# Antibody Fv variants against a RimI-like acetylase

The starting design was an antibody Fv modelled against the ribosomal protein S18 acetylase RimI-like enzyme, where it lay across strands, a helix and nearby loops. All structures and binding outcomes here were computed, and none was measured.

Target sequence: MTIMAPLGYELAAGIPSVDDYVRLRVAAGLGGRTQEAAAAGLPNTWFGVLVAHQKEVVGMGRIIGDGGCFFQIVDMAVDPRHQGKGLGQCIMRALVEHLKAHAPDSAYISLIAVRRAQSLYERFGFRPTRGLGMSLDLS

Starting design: VH: QVQLVQSGAEVKKPGASVKVSCKAFGYTFTSHDIHWVRQAPGQGLEWVGWIVPNTGKTNYAQKFQGRVTMTRDTSISTAYMELSRLRSDDTAVYYCARFVFPGMAFDIWGQGTMVTVSS VL: DIQMTQSPSSVSASVGDRVTIACRASESIVSQLNWYQQRPGKAPQLLIYAASNLASGVPSRFSGSGSGTDFTLTINSLQPEDFATYYCQQYYFNIVTFGGGTKLEIK

The two are predicted to dock like this:
């Protein structure tokens, strides 16, 4: 299966550097993470995808989880300068194809969708959960 | 303490099959893909394929498609590679290796299993 | 499949020298290139992952750099134990390829 990035972009499996991660989250409007939190969290990525343009990382997405029962897609981000070019879709295709190959059949796969991205995720079969999503803010 | 231990050397005639085992110790066997890599005498490393122990799914290099079968037994933390219709150019050391994300790299290798195919 | 070309195929050097080994991918792999050391008669060992990160226990005289298609492994101040064969490796969505190897020999 070949997953191709749009012309001018390069797709790879991997995690970003801490600096690229923090920069890209802020650029994409997802808010920051401290350098320490990113350094602790990124190595625990189950699978991740990067998109580069002229050697700069401009898109990412990653999967966290226990490798068996529960997986969550997090950190879906595309630099605003490069949005509207199908990068989110190629990132999602790569993540979903990896889940299909490597996650057990009984795995539960979730994400938290911002409203503007809902249609993207629905193209890959995500739908509102049966249960209520809940979150806690520790700050 | 984390290690992969492979079965012993094999001598086979052309046309036969060989099955190499790879037993995992010191980590959760189903958490990492197992890759098989071979090295003919004096030659470089050649990727054969991978198996996902958790699901049993496999992917084989095109060169080996139709001749290789990778399986596993999760109850004994063991992966297997079987290569059929052997020929002399299959003579090589066969390694299993643990695949890790991040890096998409092989952090732990088995000791290797020499398979000699001679008439 | 992405082809990996290593150069040189062999190099002779003395203890204390600085050596650079190159690996070129036929298509961009961003920074997802790994380096292995293989001593004679032994299995390969991971040295560097994702272009520039040292694997656990690897001495700081080893370093990696590069992105896109062109990558290098540098060994500063060669030690006797560094004489081995070095391989680059990439993973592109379920397919792995290795470079042809670079044999580092004592002069």
């Amino acid at each position: 299966m070949t997953i191709m990035a749009p012309l001018g972009y390069e797709l790879a499996a991997g995690i970003p550097s801490v600096d690229d991660y923090v920069r890209l989250r802020v650029a994409a409007g997802l808010g920051g993470r401290t350098q320490e939190a990113a350094a602790a969290g990124l190595p625990n990525t189950w699978f991740g995808v990067l998109v580069a343009h002229q050697k700069e990382v401009v898109g990412m997405g990653r999967i966290i989880g226990d490798g068996g029962c529960f997986f969550q897609i997090v950190d879906m981000a595309v630099d605003p300068r490069h949005q509207g070019k199908g990068l989110g879709q190629c990132i999602m295709r790569a993540l979903v194809e990896h889940l299909k190959a490597h996650a057990p059949d009984s795995a539960y796969i979730s994400l938290i969708a911002v409203r503007r991205a809902q249609s993207l995720y629905e193209r890959f079969g995500f739908r509102p959960t049966r249960g209520l999503g809940m979150s806690l803010d520790l700050s | 303490q984390v290690q992969l231990v492979q079965s012993g050397a094999e001598v086979k005639k052309p046309g036969a099959s060989v099955k190499v085992s790879c037993k995992a110790f010191g980590y959760t066997f189903t958490s990492h893909d197992i890759h098989w890599v071979r090295q003919a005498p004096g030659q470089g490393l050649e990727w054969v394929g991978w198996i996902v122990p958790n699901t049993g799914k496999t992917n084989y290099a095109q060169k080996f498609q139709g001749r290789v079968t990778m399986t596993r037994d999760t109850s004994i933390s063991t992966a297997y590679m079987e290569l059929s219709r052997l020929r002399s150019d299959d003579t090589a050391v066969y390694y299993c290796a643990r695949f890790v994300f991040p890096g998409m790299a092989f952090d732990i290798w088995g000791q290797g299993t020499m398979v000699t195919v001679s008439s | 499949d992405i082809q990996m070309t290593q150069s040189p195929s062999s190099v002779s050097a003395s203890v204390g020298d600085r050596v650079t080994i190159a690996c070129r991918a036929s298509e961009s792999i961003v920074s997802q290139l790994n380096w292995y050391q293989q001593r004679p008669g032994k299995a390969p060992q991971l040295l560097i992952y994702a272009a520039s990160n040292l694997a656990s226990g690897v001495p700081s005289r080893f370093s990696g750099s590069g992105s896109g298609t062109d990558f290098t492994l540098t060994i500063n101040s060669l030690q006797p134990e560094d004489f081995a064969t070095y391989y680059c490796q990439q993973y592109y969505f379920n397919i792995v390829t290795f470079g042809g190897g670079t044999k580092l020999e004592i002069k």

Numbering is sequential along each chain. Heavy-chain Asp33, Trp50 and Val52 surrounded target His102, while heavy-chain Phe101 in CDR-H3 rested against target Gly14, Ile15 and Thr45 through Gly48. Light-chain CDR-L1 followed the target strand from Glu10 to Ala13, and light-chain Phe93 in CDR-L3 covered a nonpolar patch including target Leu11, Phe47 and Ala94. This design served as the first lead.

Candidate 1. With serine in place of heavy-chain Asp33 and leucine in place of heavy-chain Pro102, the predicted interaction suffered badly. Asp33 had hydrogen-bonded to target His102, and Pro102 had touched target Ile15 and Pro43. No reliable pose emerged, but serine may have been too short for that bond, or losing proline may have loosened CDR-H3.

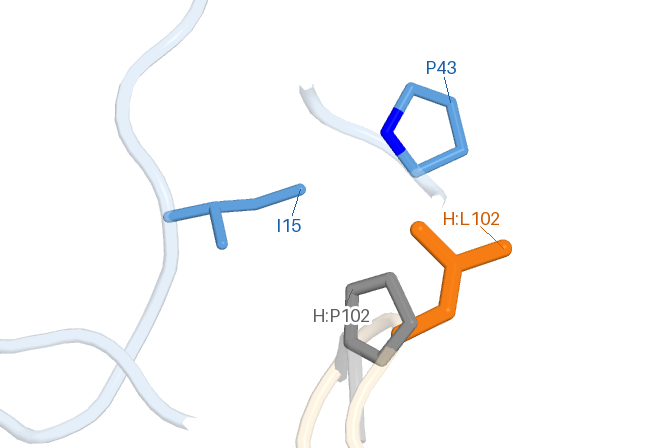
Leucine (new, orange) in place of heavy-chain Pro102 (old, gray), with target Ile15 and Pro43 in blue. Throughout, dashed lines are the polar contacts of just the one model drawn; a bond that most other predictions lack is treated as absent in the text.

Candidate 2. Tyrosine in place of heavy-chain Asn54 and glutamine in place of light-chain Phe93 were predicted to weaken binding greatly. Asn54 had bonded to the backbone of target Gly67. The new contacts were uncertain, though polar glutamine was plausibly a poor match for the nonpolar patch beneath Phe93.

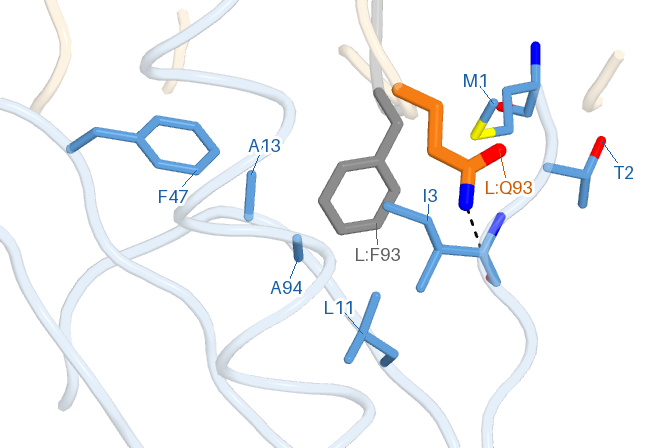
Glutamine in place of light-chain Phe93, with target Leu11, Phe47 and Ala94.

Candidate 3. Modelling suggested that, with arginine in place of heavy-chain Phe101 and leucine in place of light-chain Val30, the Fv gained affinity. Arginine traded broad packing for hydrogen bonds to target His98 and the backbone of target Trp46, while still lying against that tryptophan. The longer leucine kept target Ala12 and Ala52 and exchanged target Glu10 for Leu50, a more hydrophobic partner. Either change could have helped, and both were carried forward in the current lead.

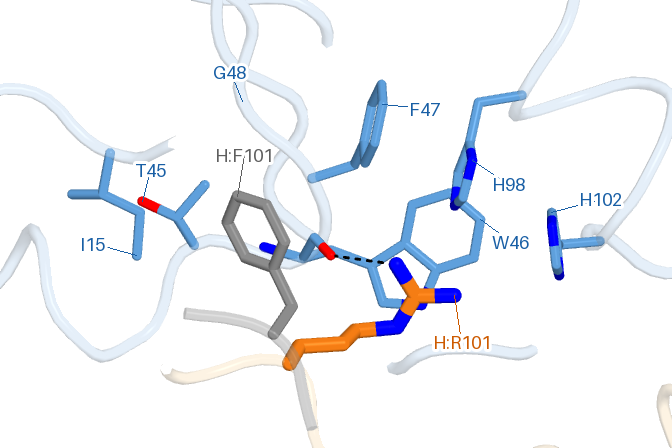
Arginine in place of heavy-chain Phe101, with target Trp46, Phe47 and His98.

Candidate 4. With asparagine in place of heavy-chain Val52 and phenylalanine in place of heavy-chain Arg101, the computed interaction deteriorated sharply. The Fv could not be placed with confidence. Phenylalanine could not supply arginine's hydrogen bonds, and asparagine put a polar group where valine had met target His102.

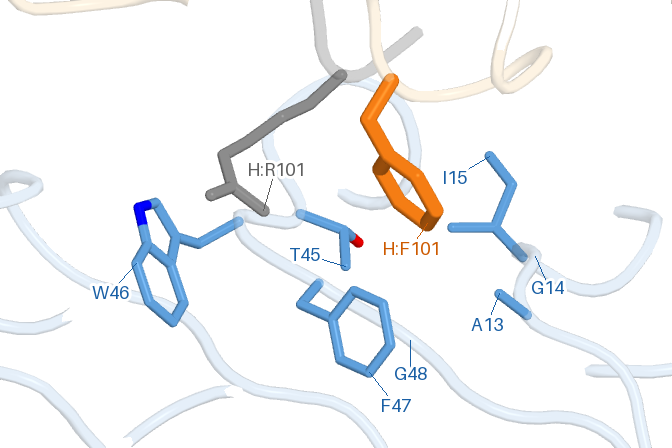
Phenylalanine in place of heavy-chain Arg101, with target Ile15, Trp46 and Phe47.

Candidate 5. Isoleucine in place of heavy-chain Arg101 and valine in place of light-chain Phe93 were expected to weaken binding severely. The pose was unresolved. Isoleucine had no side-chain donors for target Trp46 or His98, and valine probably covered too little of the patch around target Phe47.

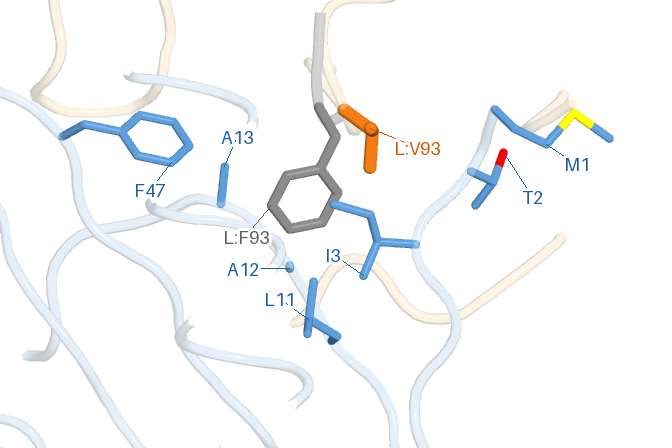
Valine in place of light-chain Phe93, with target Ile3, Leu11 and Phe47.

Candidate 6. In the model, valine in place of heavy-chain Asp33 and glycine in place of light-chain Asn94 cost the Fv much of its affinity. Both original residues hydrogen-bonded to target His102 in the current lead. Neither replacement had a side chain able to do so, which may explain why no dependable pose formed.

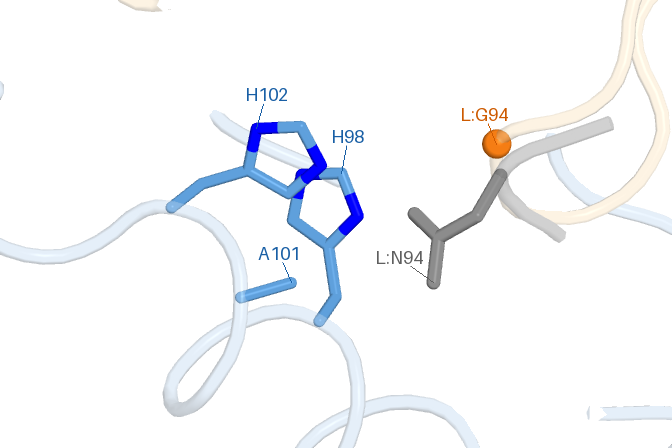
Glycine in place of light-chain Asn94, with target His98, Ala101 and His102.

Candidate 7. With phenylalanine in place of light-chain Ser28 and threonine in place of light-chain Tyr91, the predicted interaction was essentially unaffected. Phenylalanine kept serine's contact with target Glu10 and reached target Ala12 and Ala52, but threonine lost tyrosine's contact with target Ala13. Light-chain Leu30 and Gln32 also gave up some packing. Gains and losses may have cancelled, and the current lead stayed.

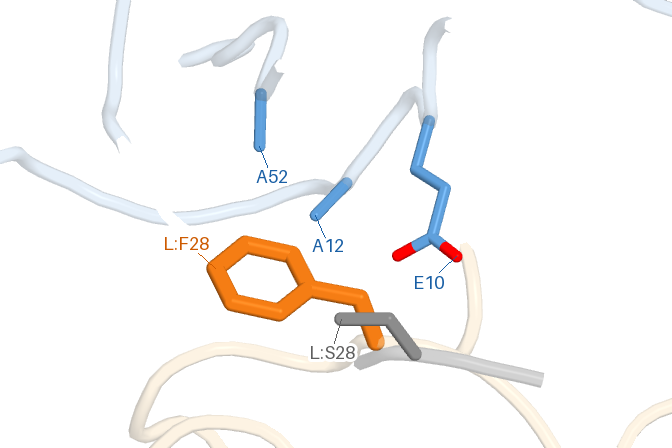
Phenylalanine in place of light-chain Ser28, with target Glu10, Ala12 and Ala52.

Candidate 8. Tyrosine in place of light-chain Gln32 and phenylalanine in place of light-chain Tyr91 were predicted to make binding far weaker. Both original residues had touched target Ala13, with Gln32 also reaching target Gly14. Crowding by the new ring at position 32 was possible, but there was no trustworthy pose to check.

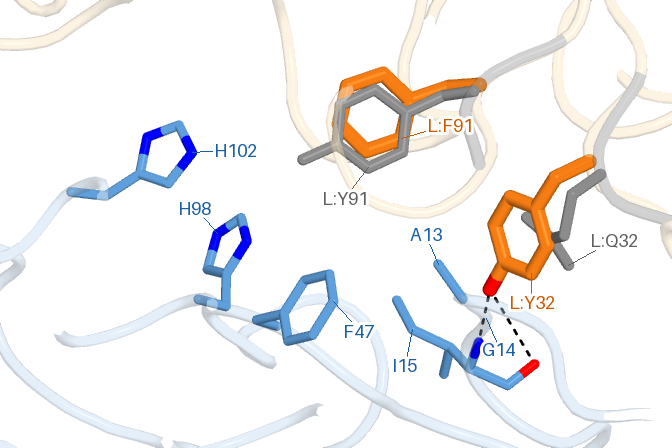
Tyrosine in place of light-chain Gln32 and phenylalanine in place of light-chain Tyr91, with target Ala13 and Gly14.

Candidate 9. Modelling suggested that, with tyrosine in place of heavy-chain Val52 and phenylalanine in place of heavy-chain Asn54, the Fv lost a great deal of affinity. Val52 had sat against target His102, while Asn54 only grazed target Gly67, Gly68 and Pro104. Placement became uncertain, perhaps because the rings overfilled the space beside CDR-H2.

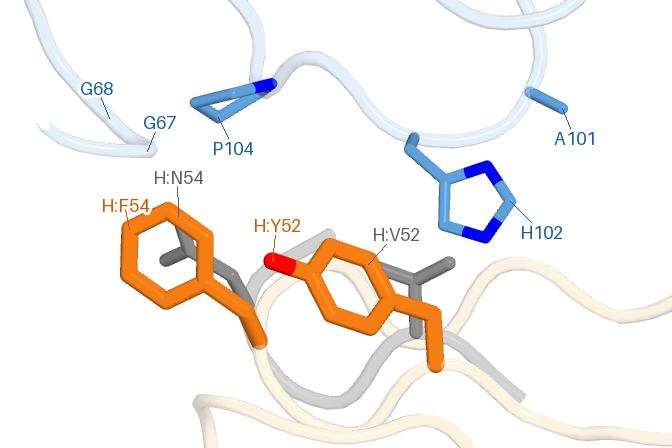
Tyrosine in place of heavy-chain Val52 and phenylalanine in place of heavy-chain Asn54, with target His102 and Pro104.

Candidate 10. With serine in place of heavy-chain Trp50 and tryptophan in place of light-chain Phe93, the modelled interaction suffered heavily. No clear binding mode remained. Serine probably could not replace the broad ring lying on target Ala101 and His102, and tryptophan may have been too large for phenylalanine's site.

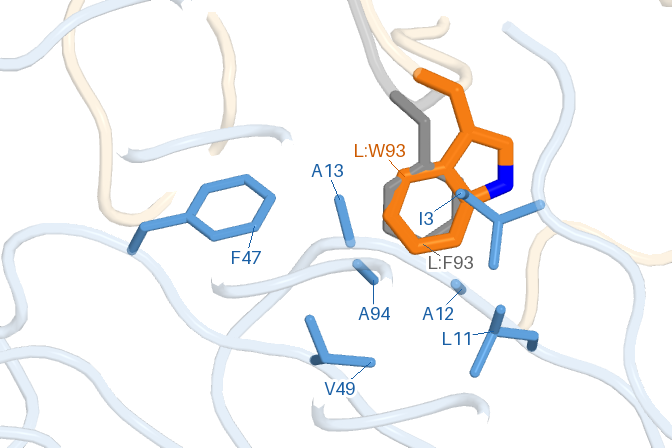
Tryptophan in place of light-chain Phe93, with target Leu11, Phe47 and Val49.

Candidate 11. Proline in place of light-chain Ser28 and leucine in place of light-chain Phe93 were expected to weaken binding greatly. The resulting contacts could not be assigned. Proline may have distorted CDR-L1 near target Glu10, while leucine, although hydrophobic, lacked the flat ring that had met target Phe47.

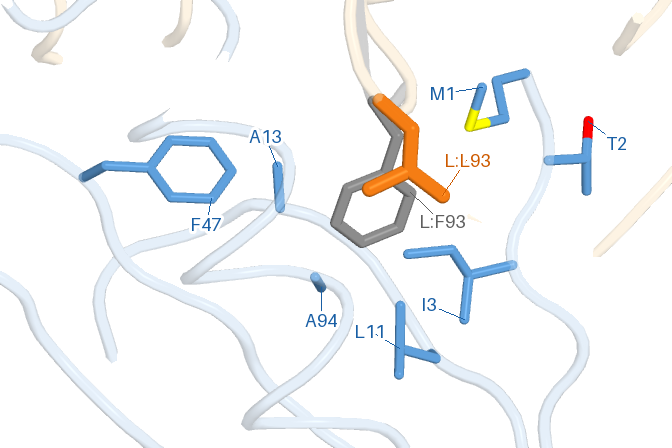
Leucine in place of light-chain Phe93, with target Leu11, Phe47 and Ala94.

Candidate 12. In the model, leucine in place of heavy-chain Met104 and aspartate in place of light-chain Glu27 brought a large gain in affinity. Leucine rested on target Phe47, as methionine had, and neither acidic residue made lasting target contact. Light-chain Gln32 and Tyr91 lost touch with target Ala13. These contacts did not explain the gain, although the less flexible leucine may have steadied CDR-H3. This candidate became the current lead.

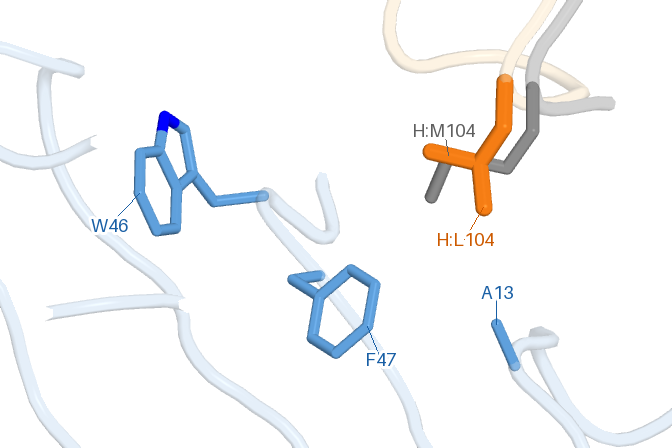
Leucine in place of heavy-chain Met104, with target Ala13, Trp46 and Phe47.

Candidate 13. With tryptophan in place of heavy-chain Asp33 and lysine in place of heavy-chain Arg101, the predicted interaction was much poorer. No credible pose was found. Tryptophan may have crowded target His102, and lysine kept the charge without the forked guanidinium group suited to bridging target Trp46 and His98.

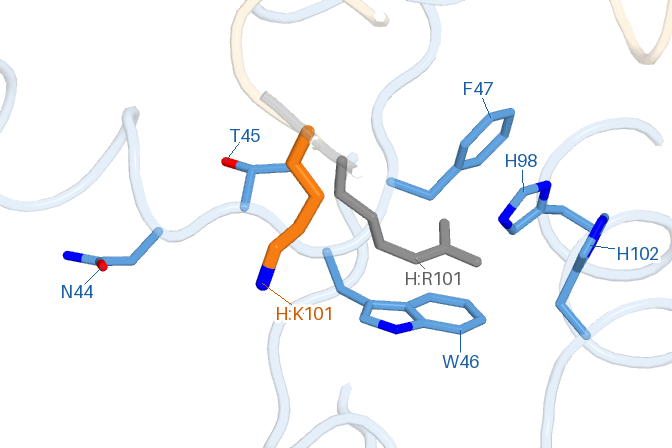
Lysine in place of heavy-chain Arg101, with target Trp46 and His98.

Candidate 14. Serine in place of heavy-chain Val52 and phenylalanine in place of heavy-chain Arg101 were predicted to weaken binding. The pose shifted, and serine bonded to the backbone of target Ala101, whereas valine had leaned on target His102. Phenylalanine spread over target Ala13 through Ile15, Trp46 and Phe47. Heavy-chain Asn54 and Thr55 gained bonds to the target backbone, which apparently did not offset the lost contacts, including arginine's hydrogen bonds.

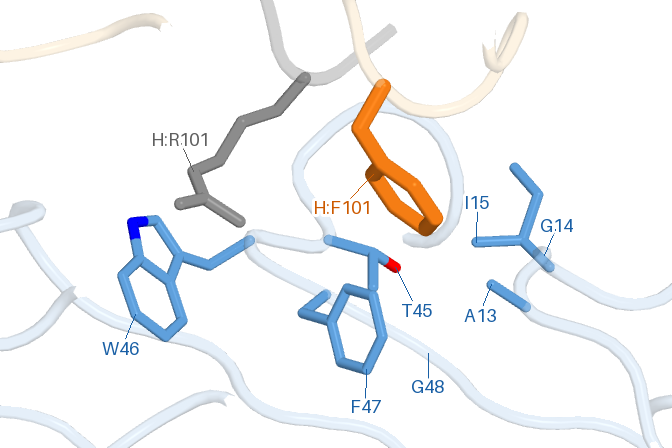
Phenylalanine in place of heavy-chain Arg101, with target Ala13, Ile15 and Trp46.

Candidate 15. Modelling suggested that, with phenylalanine in place of heavy-chain Arg101 and asparagine in place of light-chain Tyr92, affinity fell steeply. Phenylalanine resumed its starting contacts at the expense of arginine's bonds. Tyr92 had bonded to the backbone of target Leu11, but asparagine held no stable contact. Light-chain Asn94 also released target His102, so lost hydrogen bonding was a plausible cause.

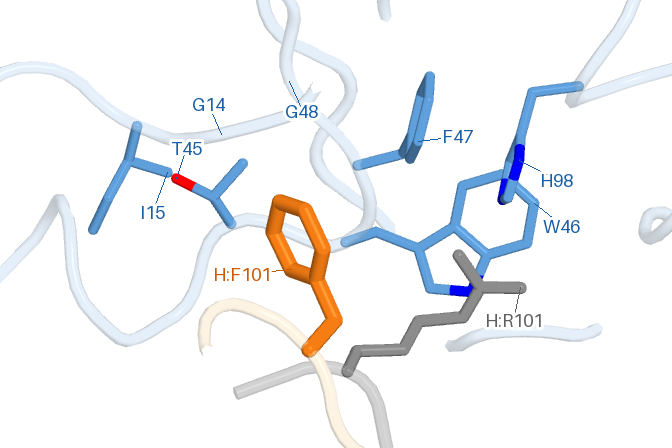
Phenylalanine in place of heavy-chain Arg101, with target Ile15, Trp46 and His98.

Candidate 16. With aspartate in place of heavy-chain Asn54 and glutamine in place of heavy-chain Thr55, the computed interaction suffered. Both original residues had rested on target Pro104. Aspartate only brushed it, while glutamine kept it and reached target Asp105, which gained a salt bridge to heavy-chain Lys57. The added contacts left the decline unexplained, though a new negative charge near Asp105 may have been unfavorable.

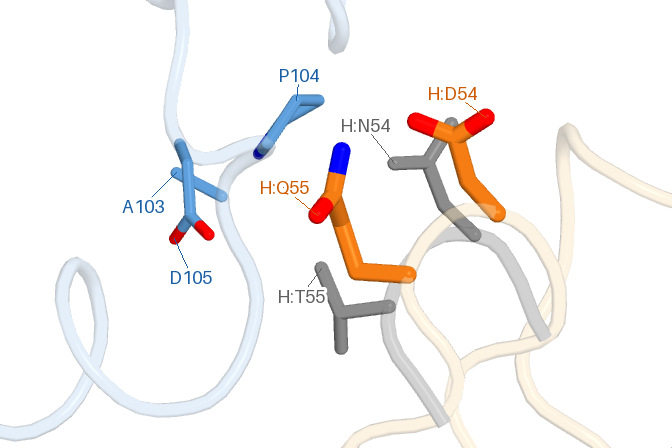
Aspartate in place of heavy-chain Asn54 and glutamine in place of heavy-chain Thr55, with target Pro104 and Asp105.

Candidate 17. Arginine in place of heavy-chain Lys57 and leucine in place of light-chain Tyr92 were expected to leave binding about unchanged. Arginine kept lysine's contacts with target Lys100 and Ala101, adding a bond to the backbone of target Ala103 and a salt bridge to target Asp105. Leucine lost the bond to target Leu11. The effects may have balanced, and neither change was kept.

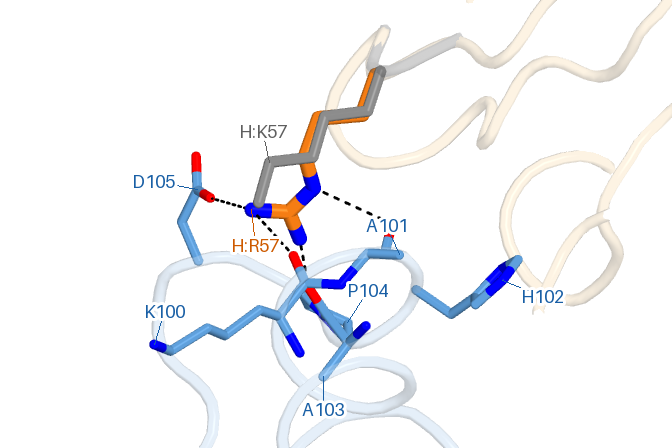
Arginine in place of heavy-chain Lys57, with target Lys100, Ala103 and Asp105.

The best design was candidate 12, with a confidently modelled interface and far better predicted binding than the start. It carried heavy-chain Arg101 and Leu104 and light-chain Asp27 and Leu30.

Final design: VH: QVQLVQSGAEVKKPGASVKVSCKAFGYTFTSHDIHWVRQAPGQGLEWVGWIVPNTGKTNYAQKFQGRVTMTRDTSISTAYMELSRLRSDDTAVYYCARFVRPGLAFDIWGQGTMVTVSS VL: DIQMTQSPSSVSASVGDRVTIACRASDSILSQLNWYQQRPGKAPQLLIYAASNLASGVPSRFSGSGSGTDFTLTINSLQPEDFATYYCQQYYFNIVTFGGGTKLEIK

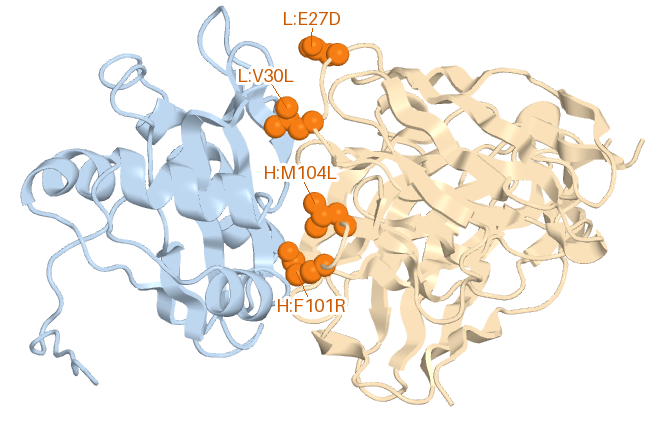
The final complex, with the target pale blue, the binder pale orange and side chains differing from the start as orange spheres.

Because changes came in pairs, preferences at single positions remained inferences. The predictions favored enclosing target His102 with short hydrogen-bonding side chains, heavy-chain Asp33 and light-chain Asn94, backed by nonpolar heavy-chain Trp50 and Val52. They also favored heavy-chain Arg101 linking target Trp46 and His98, the ring of light-chain Phe93 on the nonpolar patch, heavy-chain Leu104 against target Phe47, and light-chain Leu30 against target Leu50. Light-chain positions 28, 91 and 92 and heavy-chain position 57 tolerated change in some pairings. The predictions argued against replacing heavy-chain Asp33, heavy-chain Arg101 or light-chain Phe93, and against aromatic or acidic side chains at heavy-chain position 54.